Researcher: The target is a DUF6193 family natural product biosynthesis protein from Streptomycetaceae: MTIDGMDGERDREWRAALGAWRPPHKAGDWASPAMWRLLQLAVDEPVLRALFPWTSMNELHVSTTGDFRDYRSESFPAISASASGFVVMAHPWGLEHVVLETSDPVAALACMVRLMEDRLPAP

The starting antibody Fv, numbered sequentially along each chain, is: VH: EVQLVESGAEVKKPGASVKVSCKASGYTFTRYPITWVRQAPGQGLEWMGWIIIYDGVTNYAQRLQGRVTMTTDTSTSTAYMELRSLRSDDTAVYYCARIAKDDGVPPAKYFDPWGQGTLVTVSS VL: DIQMTQSPSSLSASVGDRVTITCRASQSISPFLNWYQQKPGKAPKLLISAATSLQSGVPSRFSGSGSGTDFTLTISSLQPDDFATYYCQQTLGRDFTFGQGTKLEIK

Modeller: Structures and outcomes alike are computed rather than measured, so every verdict on binding is a prediction.

Researcher: Heavy-chain K101 salt-bridges target E59, hydrogen-bonds to P92's backbone and touches W93. Which is predicted to bind more strongly, K101Y or the start?

Modeller: The variant appears stronger and becomes the baseline. Tyrosine lies against target W93 and G94 and hydrogen-bonds to W93's backbone. Aromatic packing probably outweighs the lost salt bridge.

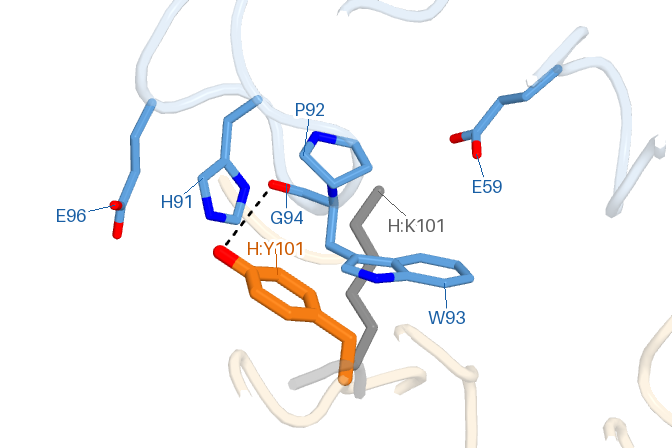
Heavy-chain K101Y, old side chain gray and new orange, with target E59, P92, W93 and G94 in blue. Here and below, any dashes link polar atoms that lie close in one sampled model; the description keeps to bonds found in a majority of the models.

Researcher: Heavy-chain W50 and I52 touch target M57, while Y54 touches L95 and hydrogen-bonds to E101. What does W50M/I52L/Y54M do?

Modeller: It impairs predicted binding, so the baseline stands. No reliable pose emerges. Losing aromatic surface may hurt, but this round cannot separate the swaps.

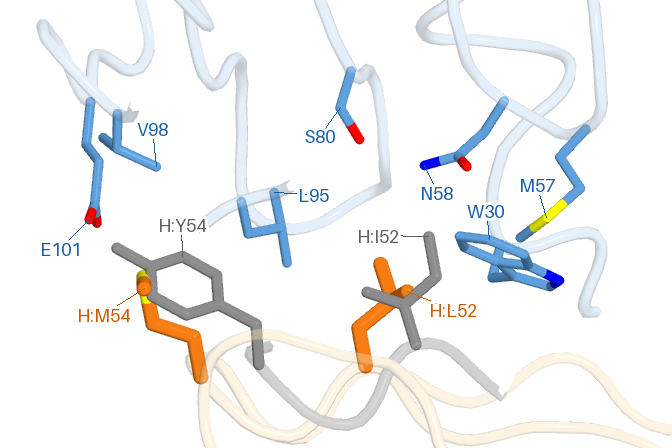
Heavy-chain I52L/Y54M with target W30, M57, L95 and E101.

Researcher: Heavy-chain I99 rests against target M57. Is I99W a stronger binder, a weaker one, or no change?

Modeller: A far weaker binder by prediction, and it is dropped. The model cannot place it confidently; tryptophan may be too bulky beside target M57.

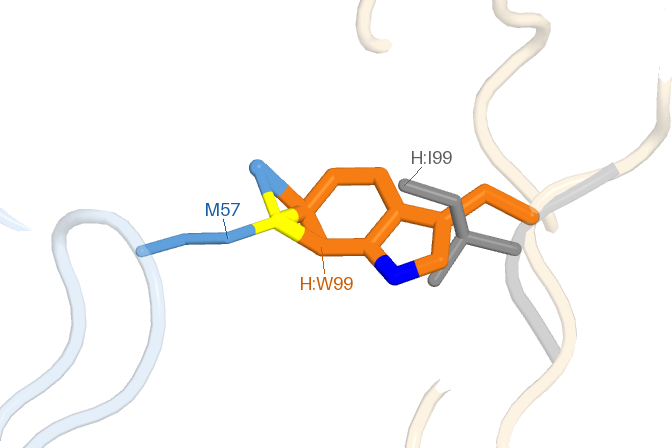
Heavy-chain I99W with target M57.

Researcher: Heavy-chain Y54 meets target L95 and E101. Does Y54I give better affinity than the baseline?

Modeller: No, much poorer predicted affinity, so tyrosine stays. The pose is uncertain, but isoleucine lacks both the ring and the hydrogen-bonding hydroxyl, and either could matter.

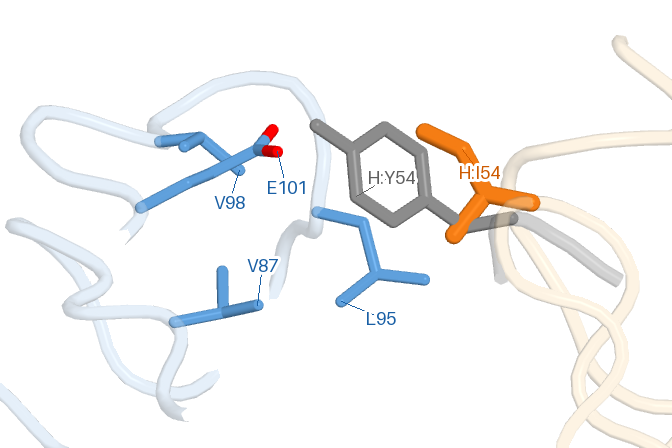
Heavy-chain Y54I with target L95 and E101.

Researcher: Heavy-chain V105 touches target Y71, R72 and S73. In what direction, if any, does V105T move binding?

Modeller: Predicted binding stays about level, and valine remains. Threonine touches only target Y71. Elsewhere, heavy-chain V57 and D103 gain packing while Y60 loses a hydrogen bond, so the changes may cancel.

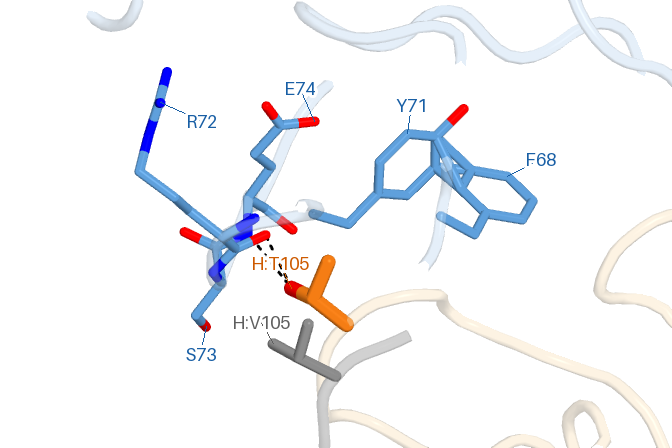
Heavy-chain V105T with target Y71, R72 and S73.

Researcher: Heavy-chain D55 only grazes target S82. Does D55F give the target a stronger partner?

Modeller: Yes, a stronger predicted partner, and the new baseline. Phenylalanine covers target S82 and V87, a strand surface that probably suits a hydrophobic ring better than a charge. Heavy-chain Y32 also gains a hydrogen bond to target E96.

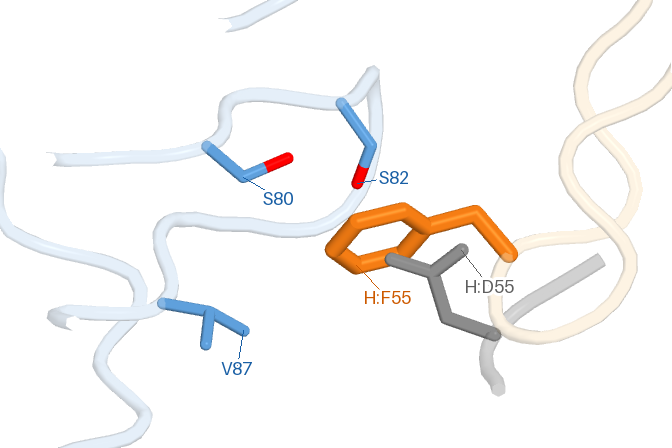
Heavy-chain D55F with target S80, S82 and V87.

Researcher: This round combines heavy-chain G104D/K109V with light-chain R94E. G104 has no stable contact, and K109 touches target M57 and salt-bridges E59. R94 touches target W21, salt-bridges D29 and hydrogen-bonds to S32. How does the variant rank against the baseline?

Modeller: It appears stronger in the model, and all three swaps carry forward. Heavy-chain D104 brushes target Y71, and V109 meets target W93. Light-chain E94 keeps the bond to target S32 but sits near the like-charged D29. The pose shifts, and heavy-chain P107 gains a backbone hydrogen bond to target S56 and packing against H61. That reseating may offset the lost salt bridges, though no single swap can be credited.

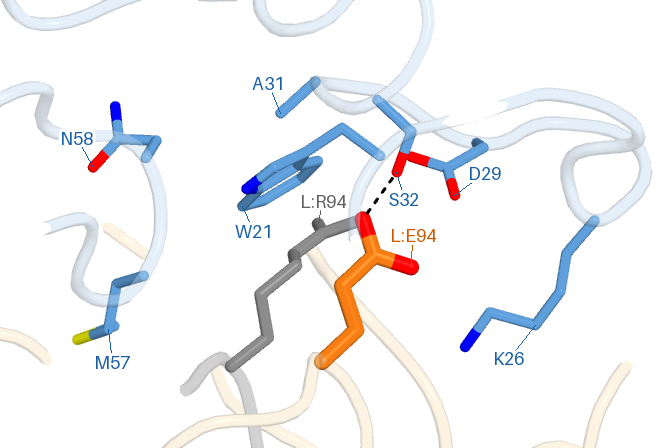
Light-chain R94E with target W21, D29 and S32.

Researcher: With light-chain E94 bonded to target S32 and close to D29, what does E94Q do?

Modeller: It impairs predicted binding, so glutamate stays. Glutamine touches target W21 and hydrogen-bonds to D29 and S32, which looks favorable locally. The cost may lie elsewhere: heavy-chain P107 loses target S56 and H61, and light-chain P31 loses target W54, although other hydrogen bonds form.

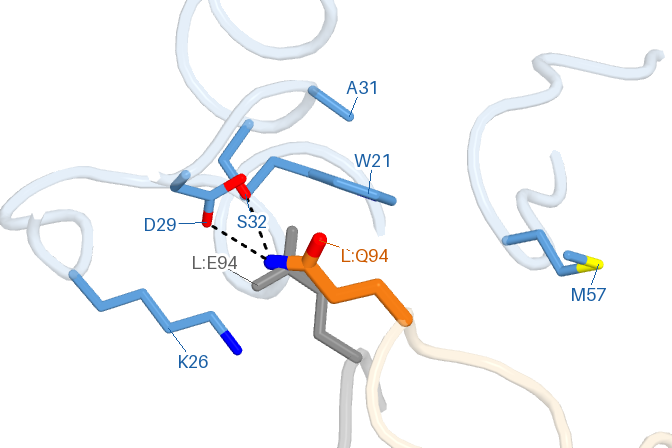
Light-chain E94Q with target W21, D29 and S32.

Researcher: Heavy-chain F55 now touches target S80 and V87, heavy-chain Y101 touches W93, and light-chain E94 bonds to S32. Sort heavy-chain F55N/Y101K plus light-chain E94P: stronger, weaker or no change?

Modeller: A much weaker predicted binder, leaving the baseline intact. Asparagine scarcely reaches target S80, lysine regains the E59 salt bridge while touching W93, and proline meets W21 without bonding to S32. Lost aromatic packing and the missing hydrogen bond could both contribute.

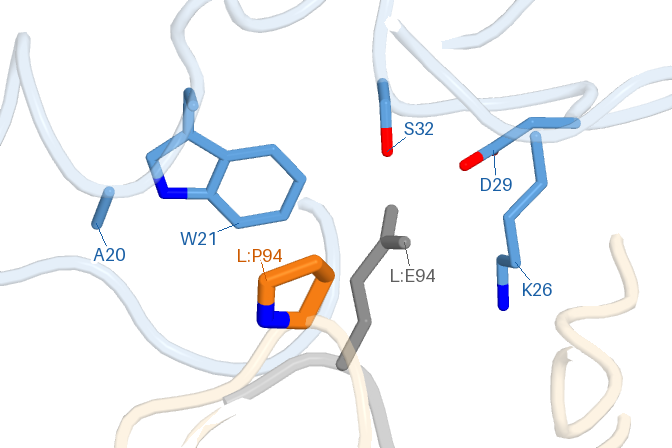
Light-chain E94P with target W21, D29 and S32.

Researcher: Heavy-chain N59 hydrogen-bonds to target K26 and touches W30, while light-chain A51 and T52 skim target F68. Does heavy-chain N59R with light-chain A51G/T52E improve affinity?

Modeller: No, computed affinity is far poorer, and none is kept. Arginine salt-bridges target D29 but brings positive charge near K26, losing asparagine's contacts. Glycine makes no steady contact, and glutamate grazes target R69. Repulsion is a plausible cause, but it isn't isolated.

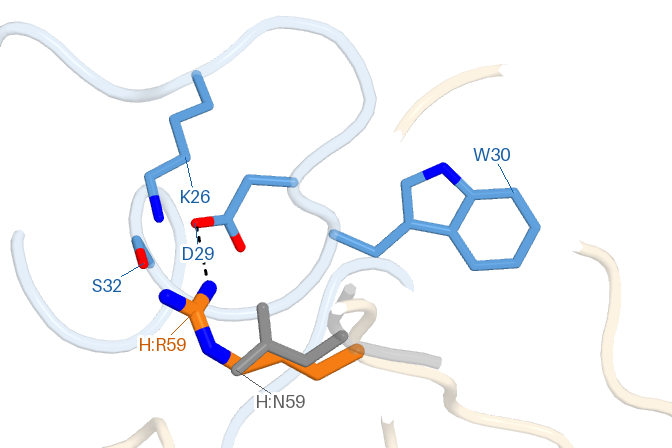
Heavy-chain N59R with target K26, D29 and W30.

Researcher: Heavy-chain I52 touches target W30 and M57, heavy-chain D104 brushes Y71, and light-chain E94 bonds to S32. Which way, if any, does heavy-chain I52Y/D104Y with light-chain E94Q move binding?

Modeller: Downward in the prediction, so the baseline holds. Heavy-chain Y52 meets target N58 and L95 and hydrogen-bonds to E59, while Y104 finds no steady partner. Glutamine contacts target W21 and S32. Since E94Q also loses alone, the tyrosines need not be responsible.

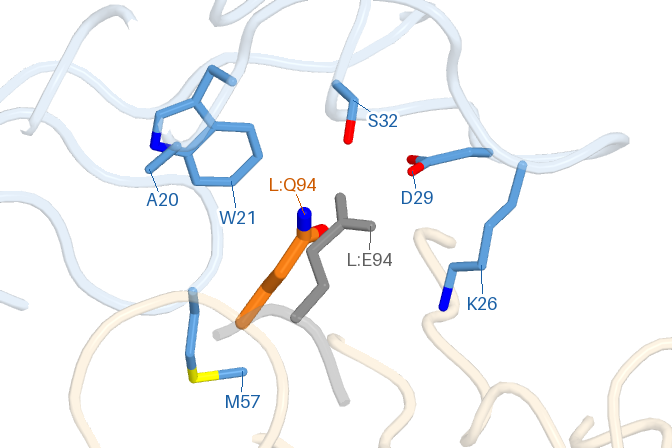
Light-chain E94Q with target W21, K26, D29 and S32.

Researcher: Heavy-chain R31 salt-bridges target E96. Could you check whether R31M makes a stronger partner?

Modeller: It is predicted to make a far weaker one, so arginine stays. Methionine touches target L95 instead, and heavy-chain P107 loses its hold on target S56 and H61. Hydrophobic contact seems a poor replacement for this charge pair.

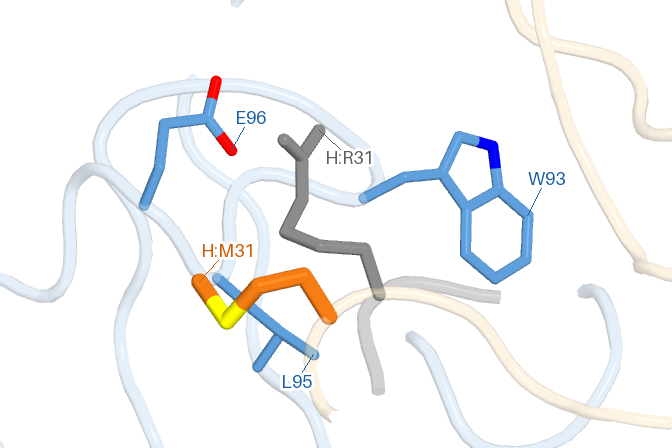
Heavy-chain R31M with target L95 and E96.

Researcher: Heavy-chain V105 now only grazes target Y71. Which binds more strongly, V105A or the baseline?

Modeller: The variant is predicted stronger and becomes the baseline. Alanine still skims target Y71, while heavy-chain P107 gains packing against target W93. A smaller side chain may let the loop settle, which would fit valine-sized threonine making little difference on an earlier baseline.

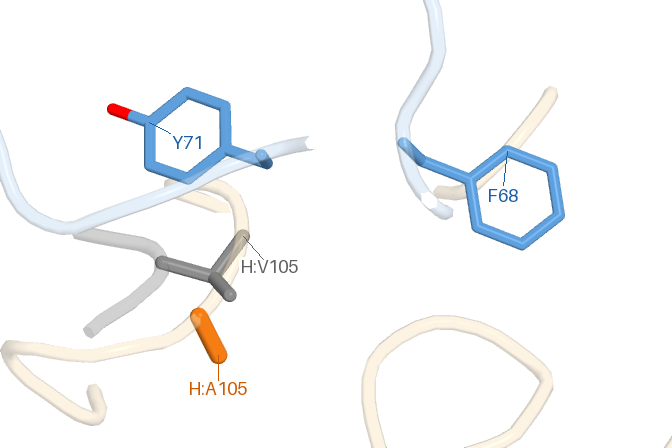
Heavy-chain V105A with target F68 and Y71.

Researcher: Heavy-chain I52 lies against target W30 and M57. Explain what I52R does.

Modeller: It leaves predicted binding about unchanged, and isoleucine stays. Arginine salt-bridges target E59, touches M57 and W93, and hydrogen-bonds to N58, S80 and M57's backbone. But the pose shifts, costing heavy-chain W50 and T58 their contacts with target W30, and N59 its bond to target K26. Gains and losses probably balance.

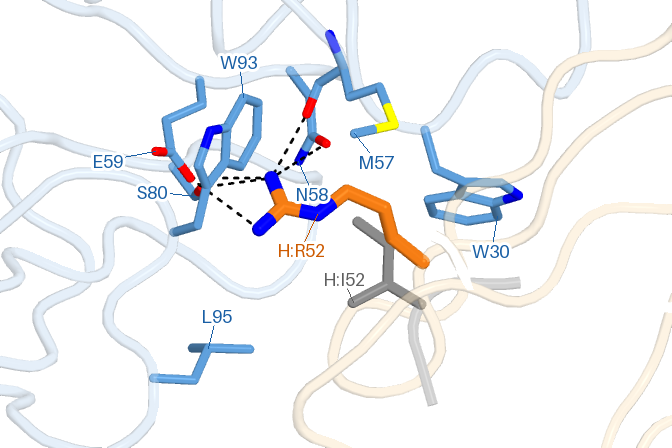
Heavy-chain I52R with target W30, M57, N58, E59 and S80.

Researcher: Heavy-chain I99 touches target M57. Where does I99V fall: stronger, weaker or no change?

Modeller: Essentially no predicted change, so the baseline stands. Valine still reaches target M57. The site seems to tolerate slight trimming, though not tryptophan's bulk.

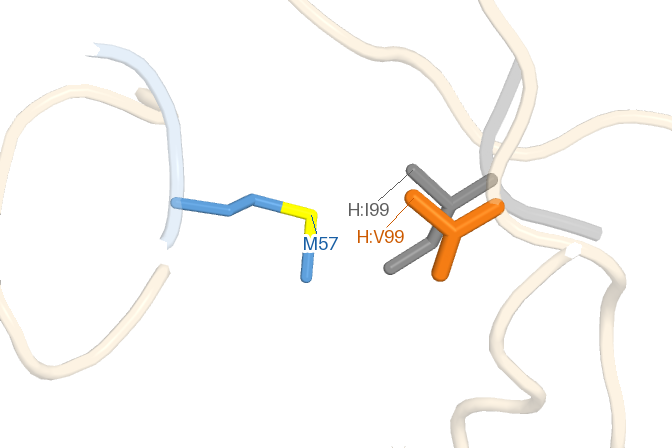
Heavy-chain I99V with target M57.

Researcher: Which design is best overall?

Modeller: The one carrying heavy-chain D55F/K101Y/G104D/V105A/K109V and light-chain R94E: VH: EVQLVESGAEVKKPGASVKVSCKASGYTFTRYPITWVRQAPGQGLEWMGWIIIYFGVTNYAQRLQGRVTMTTDTSTSTAYMELRSLRSDDTAVYYCARIAYDDDAPPAVYFDPWGQGTLVTVSS VL: DIQMTQSPSSLSASVGDRVTITCRASQSISPFLNWYQQKPGKAPKLLISAATSLQSGVPSRFSGSGSGTDFTLTISSLQPDDFATYYCQQTLGEDFTFGQGTKLEIK

It is predicted to bind far better than the start, with moderate confidence in the modelled interface.

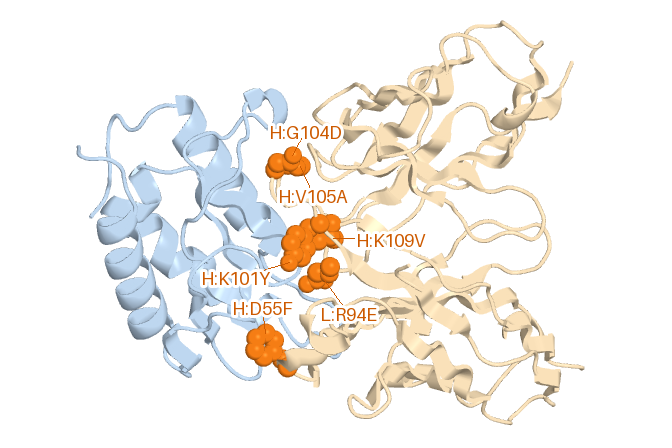
The final complex, target pale blue and binder pale orange, with side chains that differ from the start as orange spheres.

Researcher: What does this target want from a binder?

Modeller: The predictions favor hydrophobic packing around target M57, supplied by heavy-chain P33, W50, I52, I99 and V109 and light-chain F96. Heavy-chain P106 and P107, with light-chain P31 and F32, cover the target's aromatic W54, F68 and Y71.

They also favor aromatic rings at heavy-chain 54, 55 and 101, facing target L95, V87 and W93 respectively, and a small residue at heavy-chain 105. Among polar residues, they prefer heavy-chain R31 beside target E96, and glutamate over glutamine at light-chain 94, perhaps helped by nearby target K26.

The predictions argue against bulk at heavy-chain 99 and, less certainly, positive charge at heavy-chain 59. They also discourage chasing salt bridges to target E59 at the expense of aromatic packing or the contacts with target K26 and W30.